User: The target is a YqcC family protein from Thalassotalea: MNKSQQLKDLLVALQSELEVLALWQTELPSAAQLASTQPFCVDTLRFEQWLQFIFIPRISAMMDAKQPLPSQISLCPMAEESFKSHGEKAAKLINTIADIDELLSGQRHQTLFVQPQEFRL

The starting nanobody is: QVQLVESGGGLVQAGGSLRLSCAASRRTSDFFEMAWFRQAPGKEREFVAKINLFLGITTYGDSVKGRFTISRDNAEYLVYLQMDSLKPEDTAVYYCAASNDLSGSSSEEAYAYWGQGTQVTVSS

Predicted starting complex, target first:
């Protein structure tokens, strides 16, 4: 399975895990919220909104245009901080985000819910 | 290497308009956003406007909201800055910049690629 197909599968999983936790919303953020000057729109969006309305659509558009995928990415630290109140319920979500980081950048900056090495072939 | 080339600068009367253009020498997905910054004499470089290349989301600095409009050509290699209702305070060197920072920060440290700049002078 090539990197682009693996990424498509991970984006589907990302949406599914956001839906399971009731973090996927139907209302579009305002134009002002999306136009934030801050990294990850931290002043106007929750991290799950940034994933849903900025990250997923941008990466999907890049793949549809057959552009090279980003190689400098580390979402997991923000995800671990943003979803800490969900506890173990967020484990699958955090692991999915860490899988995306690893697929694209070759690195996994995960500190929560780390799977034992024996499950990584 | 990607080269950014600005054009459209010049001298204009207060209340007038100019349109700046920025062309990238080649298409690359290393760019997530393109932006305009400006630097007036004796001042720090300041963010003016940016556009998200894949989603088309635009962001403006407070001093130019309602007067300046950033846009892109459908070909994605060209970005424009339409500057209306120009003031003497808009006098500066205007720089085109491009970012490979996925987070979408508007700080100049997030921009890895820069043009040489084009002078805009607004006389009273």

Where do they meet?

Advisor: The site spans target helices and loops. With each chain numbered sequentially, the binder's CDR1 and CDR2 loops gather around target Arg58 and Met62, while CDR2 and CDR3 follow the target stretch from Leu34 to Phe40. All structures and changes in binding here are computed, not measured.

User: How would binding shift with Asp30→Glu/Phe54→Gln?

Advisor: It is predicted to strengthen greatly. In CDR2, Phe54 lies against target Arg58, Ala61, Met62 and Gln67. Glutamine keeps the Arg58 and Met62 contacts and adds a hydrogen bond to Arg58, plausibly suiting that charged group better. Binder position 30 has no steady contact either way, though neither swap is tested alone. This becomes the parent, the design that further swaps build on.

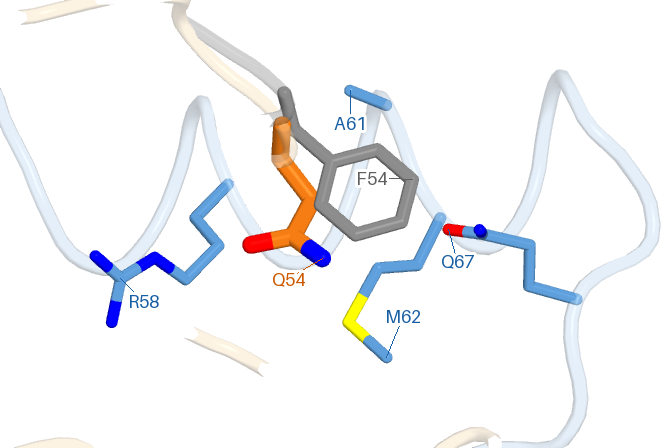
Phe54→Gln near target Arg58, Ala61, Met62 and Gln67, with the old side chain gray, the new orange and target residues blue. Throughout, dashed lines are the polar contacts of just the one model drawn; only those that persist from model to model count as bonds in the text.

User: Is the binder worse than the parent after Ser29→Ala/Phe32→Gly/Leu55→Val?

Advisor: Yes, predicted binding is far worse, with no reliable placement on the target. In the parent, Ser29 touches target Pro68, Phe32 covers Met62 and Pro70, and Leu55 meets Pro57 and Arg58. Shrinking all three probably removes too much contact surface.

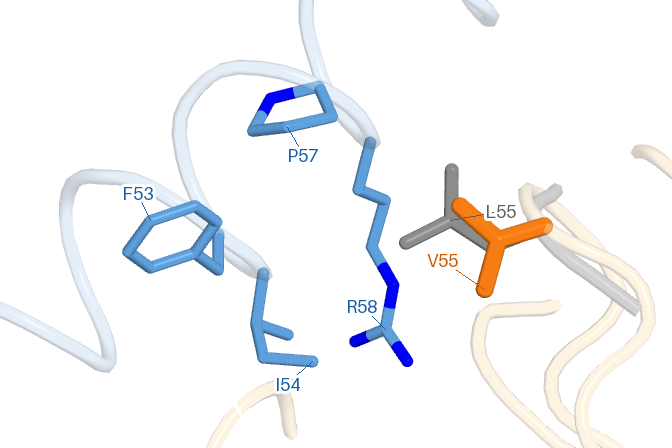
Leu55→Val on the parent's pose, near target Phe53, Ile54, Pro57 and Arg58.

User: Estimate whether Ile57→Thr improves, impairs or maintains binding.

Advisor: It likely impairs it severely, and the modelled complex becomes uncertain. Ile57 in CDR2 rests against target Leu34 and Ala35, a nonpolar patch that presumably suits a smaller, polar threonine poorly.

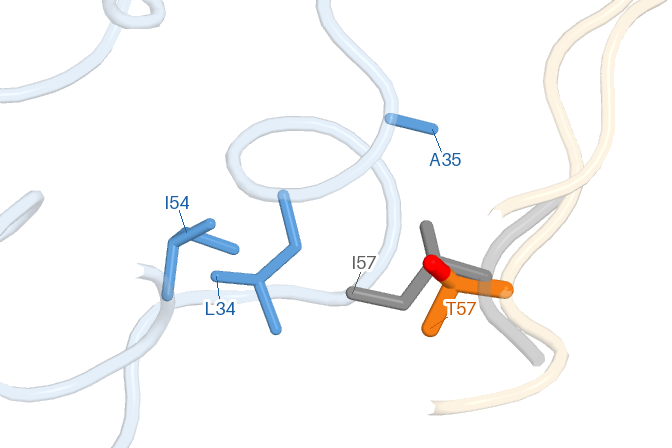
Ile57→Thr on the parent's pose, near target Leu34, Ala35 and Ile54.

User: Is Phe32→Leu/Thr59→Ile/Ser106→Thr likely to hurt the interaction?

Advisor: Yes, it is expected to hurt badly, leaving no dependable pose. The parent's Thr59 and Ser106 hydrogen-bond to the target backbone at Ala35 and Thr37, respectively. Losing the Thr59 hydroxyl or the Phe32 ring could matter, but this round cannot separate the swaps.

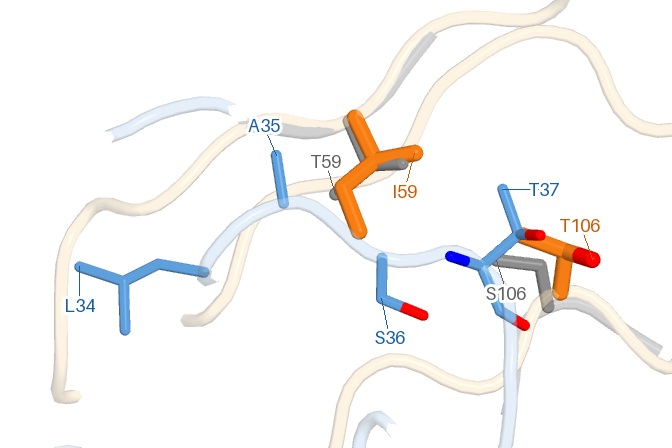
Thr59→Ile/Ser106→Thr on the parent's pose, along target Leu34 to Thr37.

User: What would Ser29→Tyr/Leu55→Ser/Thr59→Val do to binding?

Advisor: It would likely weaken sharply, and no clear pose emerges. Possible causes are added bulk beside target Pro68, less nonpolar cover over Pro57, and the loss of a hydroxyl beside Ala35.

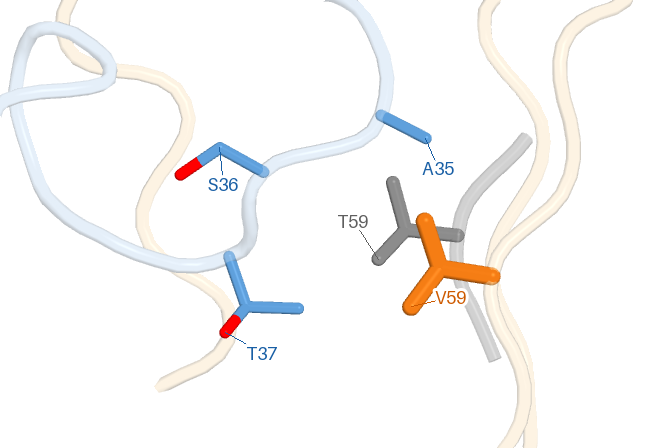
Thr59→Val beside target Ala35, Ser36 and Thr37.

User: Does Glu33→Leu make a worse binder than the parent?

Advisor: Yes, far worse in the prediction, with no trustworthy placement. Glu33 in CDR1 forms a salt bridge with target Arg58. Uncharged leucine cannot, which suggests that this charge pair anchors the interface.

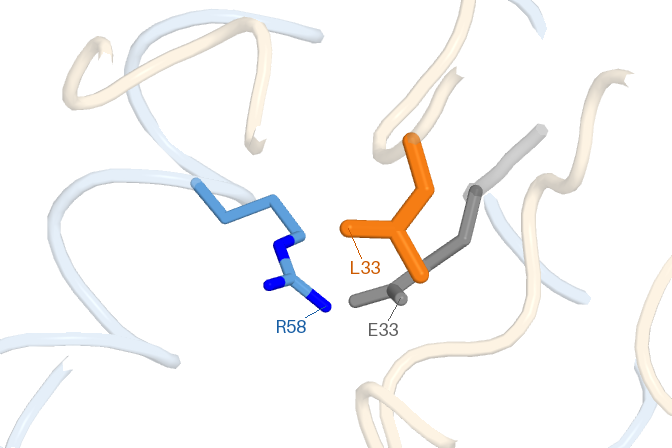
Glu33→Leu beside target Arg58.

User: What is your estimate for Phe32→Leu alone?

Advisor: It likely impairs binding greatly, leaving the pose unresolved. Leucine is still hydrophobic, so target Met62 and Pro70 seem to need the broad, flat ring of the binder's Phe32.

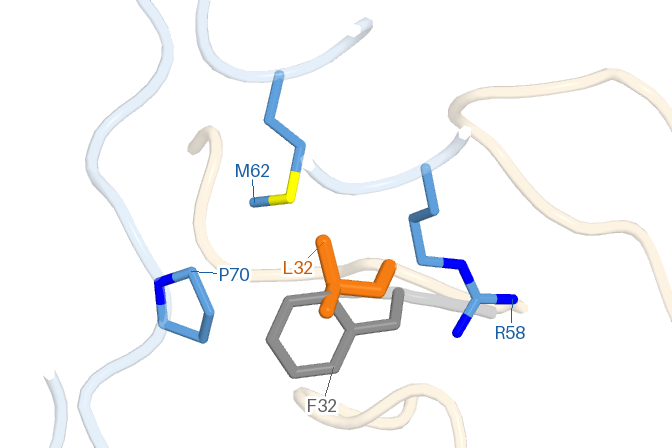
Phe32→Leu on the parent's pose, near target Arg58, Met62 and Pro70.

User: Would Ser29→Phe/Asn100→Tyr/Ser105→Glu hurt?

Advisor: Yes, the predicted loss is large. The parent's Ser29 and Ser105 touch target Pro68 and Pro39, respectively, while its Asn100 has no lasting contact. Larger residues may crowd those prolines, but without a credible pose the cause stays open.

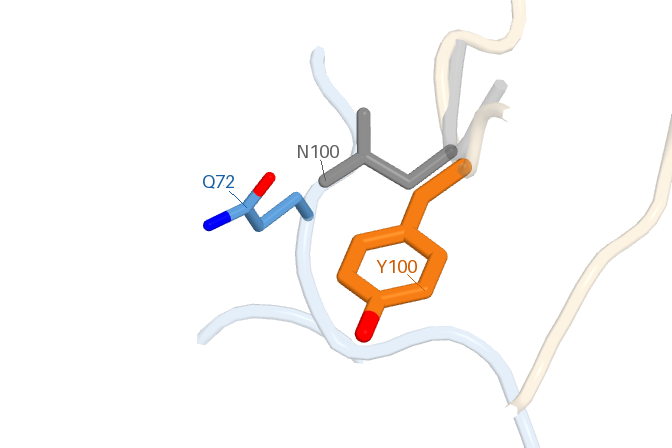
Asn100→Tyr on the parent's pose, near target Gln72.

User: How would binding respond to Leu55→Val/Leu102→Glu?

Advisor: It would probably fall steeply, and the binder's position becomes unclear. Leu102 in CDR3 sits against target Pro70 and Ile73, where burying a charge should be costly. Valine may also reach target Pro57 less well.

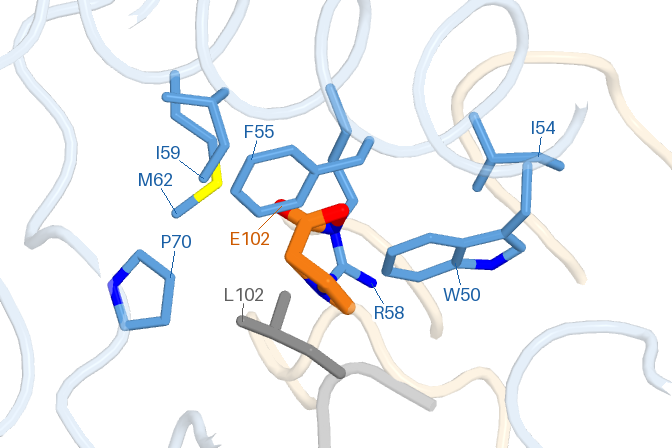
Leu102→Glu among target residues including Trp50, Phe55, Arg58 and Pro70.

User: Is Asn52→Trp worse than the parent?

Advisor: Yes, computed binding is much worse. Asn52 in CDR2 only grazes target Arg58, whereas tryptophan presses against target Ile54 and Arg58. However, binder Gln54 loses its hydrogen bond to Arg58, and binder Ile57 loses contact with target Ala35. The large ring apparently disturbs its neighbours.

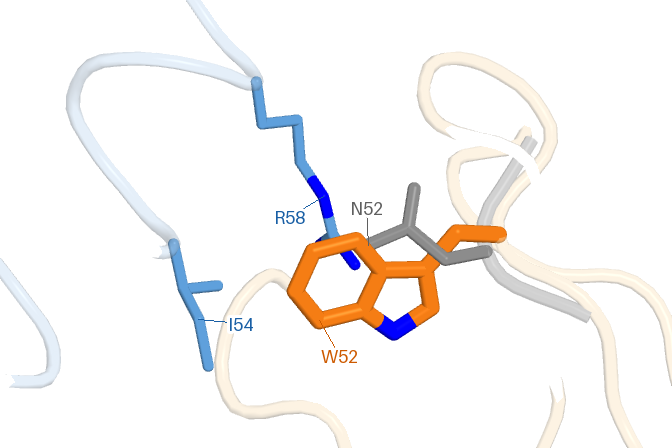
Asn52→Trp beside target Ile54 and Arg58.

User: Does Ser106→Ala improve, impair or maintain binding?

Advisor: It likely improves it. This CDR3 residue gives up one hydrogen bond to target Thr37 but keeps their backbone-to-backbone bond and close contact, so the hydroxyl seems dispensable. Binder Asn52 also gains a hydrogen bond to target Arg58, which may contribute. This is the new parent.

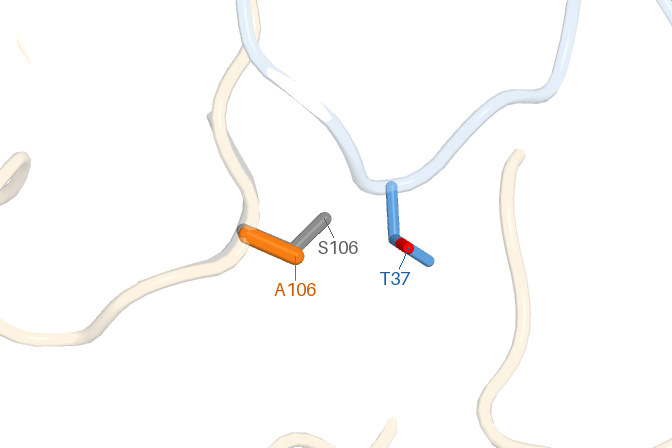
Ser106→Ala beside target Thr37.

User: Is Thr58→Phe/Ser103→Ile likely to do harm?

Advisor: Yes, severe harm is predicted, with no settled pose. Binder Thr58 only brushes target Ala35, while binder Ser103 fits against target Pro39 and Phe40 and shares a backbone hydrogen bond with the latter. Either larger replacement might disrupt the fit.

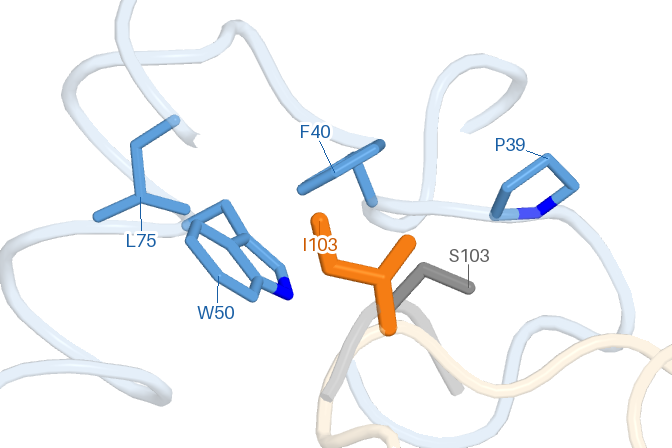
Ser103→Ile on the parent's pose, near target Pro39, Phe40, Trp50 and Leu75.

User: How would binding shift with Ser103→Gly?

Advisor: It would likely weaken greatly. Glycine keeps the backbone bond to target Phe40 but loses the packing against Pro39 and Phe40. Binder Asn52 also loses its bond to target Arg58, and binder Thr59 its contact with target Thr37. A more flexible CDR3 may loosen the wider interface.

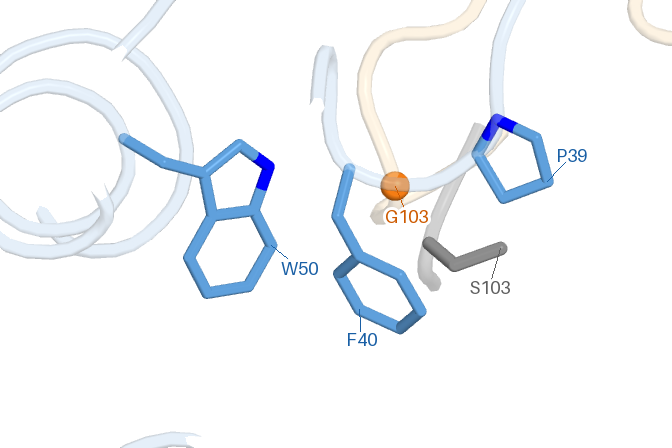
Ser103→Gly near target Pro39, Phe40 and Trp50.

User: Is the binder worse after Ile57→Val/Ala106→Leu?

Advisor: Yes, it is predicted to bind far worse and cannot be placed reliably. Valine shortens the side chain touching target Leu34, while leucine may crowd the backbone pairing at target Thr37. Either could be responsible.

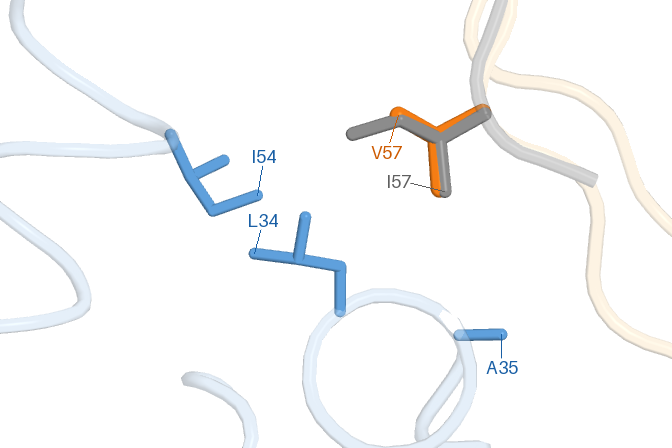
Ile57→Val on the parent's pose, near target Leu34, Ala35 and Ile54.

User: Estimate the effect of Gln54→Leu/Ile57→Thr.

Advisor: It likely impairs binding heavily, with the pose in doubt. Leucine cannot reproduce glutamine's hydrogen bond to target Arg58. Yet threonine beside target Leu34 is already damaging alone in an earlier round, so leucine's share is unknown.

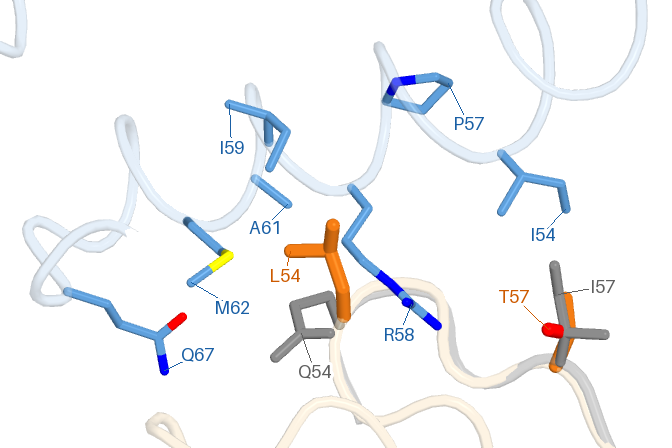
Gln54→Leu/Ile57→Thr on the parent's pose, near target residues including Ile54, Arg58 and Met62.

User: Would Gly104→Val hurt the interaction?

Advisor: Yes, a large loss is expected, and no convincing complex emerges. Gly104 in CDR3 only skims target Ser36, Thr37 and Gln38, so lost contacts explain little. Valine may lack room or distort the loop.

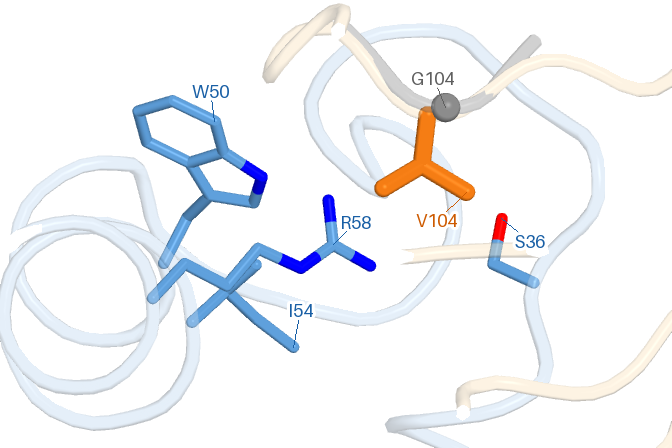
Gly104→Val near target Ser36, Trp50, Ile54 and Arg58.

User: How would binding change with Glu33→Asp/Thr59→Ser/Leu102→Ile?

Advisor: It would probably strengthen. Asp33 preserves the salt bridge to target Arg58. Ser59 keeps the hydrogen bond to target Ala35 but no longer touches Thr37. Ile102 loses a backbone bond to target Arg58, retains contact with Ile73 and adds Trp50 and Phe55, while binder Phe32 now reaches Arg58. Better hydrophobic fit may explain the gain, though no swap is isolated. All three are kept.

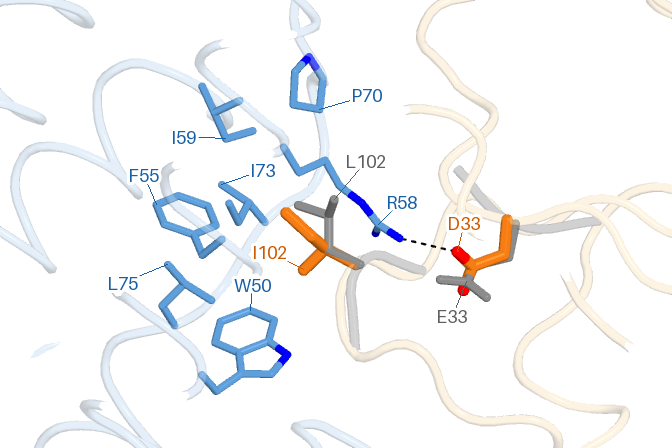
Leu102→Ile/Glu33→Asp among target residues including Trp50, Phe55, Arg58 and Ile73.

User: Which design is best overall?

Advisor: The one carrying Asp30→Glu/Glu33→Asp/Phe54→Gln/Thr59→Ser/Leu102→Ile/Ser106→Ala, which is predicted to bind far better than the start: QVQLVESGGGLVQAGGSLRLSCAASRRTSEFFDMAWFRQAPGKEREFVAKINLQLGITSYGDSVKGRFTISRDNAEYLVYLQMDSLKPEDTAVYYCAASNDISGSASEEAYAYWGQGTQVTVSS

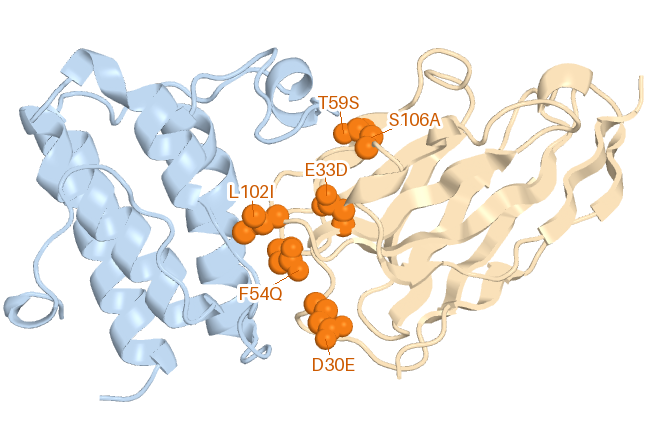
The final complex, with the target pale blue, the binder pale orange and side chains that differ from the start as orange spheres.

User: What does this target want from a binder?

Advisor: The predictions favor polar partners around target Arg58: an acid at binder position 33, with hydrogen bonds from Asn52 and Gln54. They also favor hydrophobic cover, with binder Phe32 over target Met62 and Pro70, binder Leu55 on target Pro57, binder Ile57 on target Leu34, and binder Ile102 against target Trp50, Phe55 and Ile73.

Along target Ala35 to Phe40, small residues that bond to the backbone fare best, namely the binder's Ser59, Ser103 and Ala106, with Gly104 retained nearby.

Single swaps argue against removing the binder's charge at 33, its ring at 32 or its side chain at 103, making 57 polar, or adding bulk at 52 or 104. Charge at 102 and bulk at 29 or 106 also look unfavorable, but that evidence comes only from combined swaps.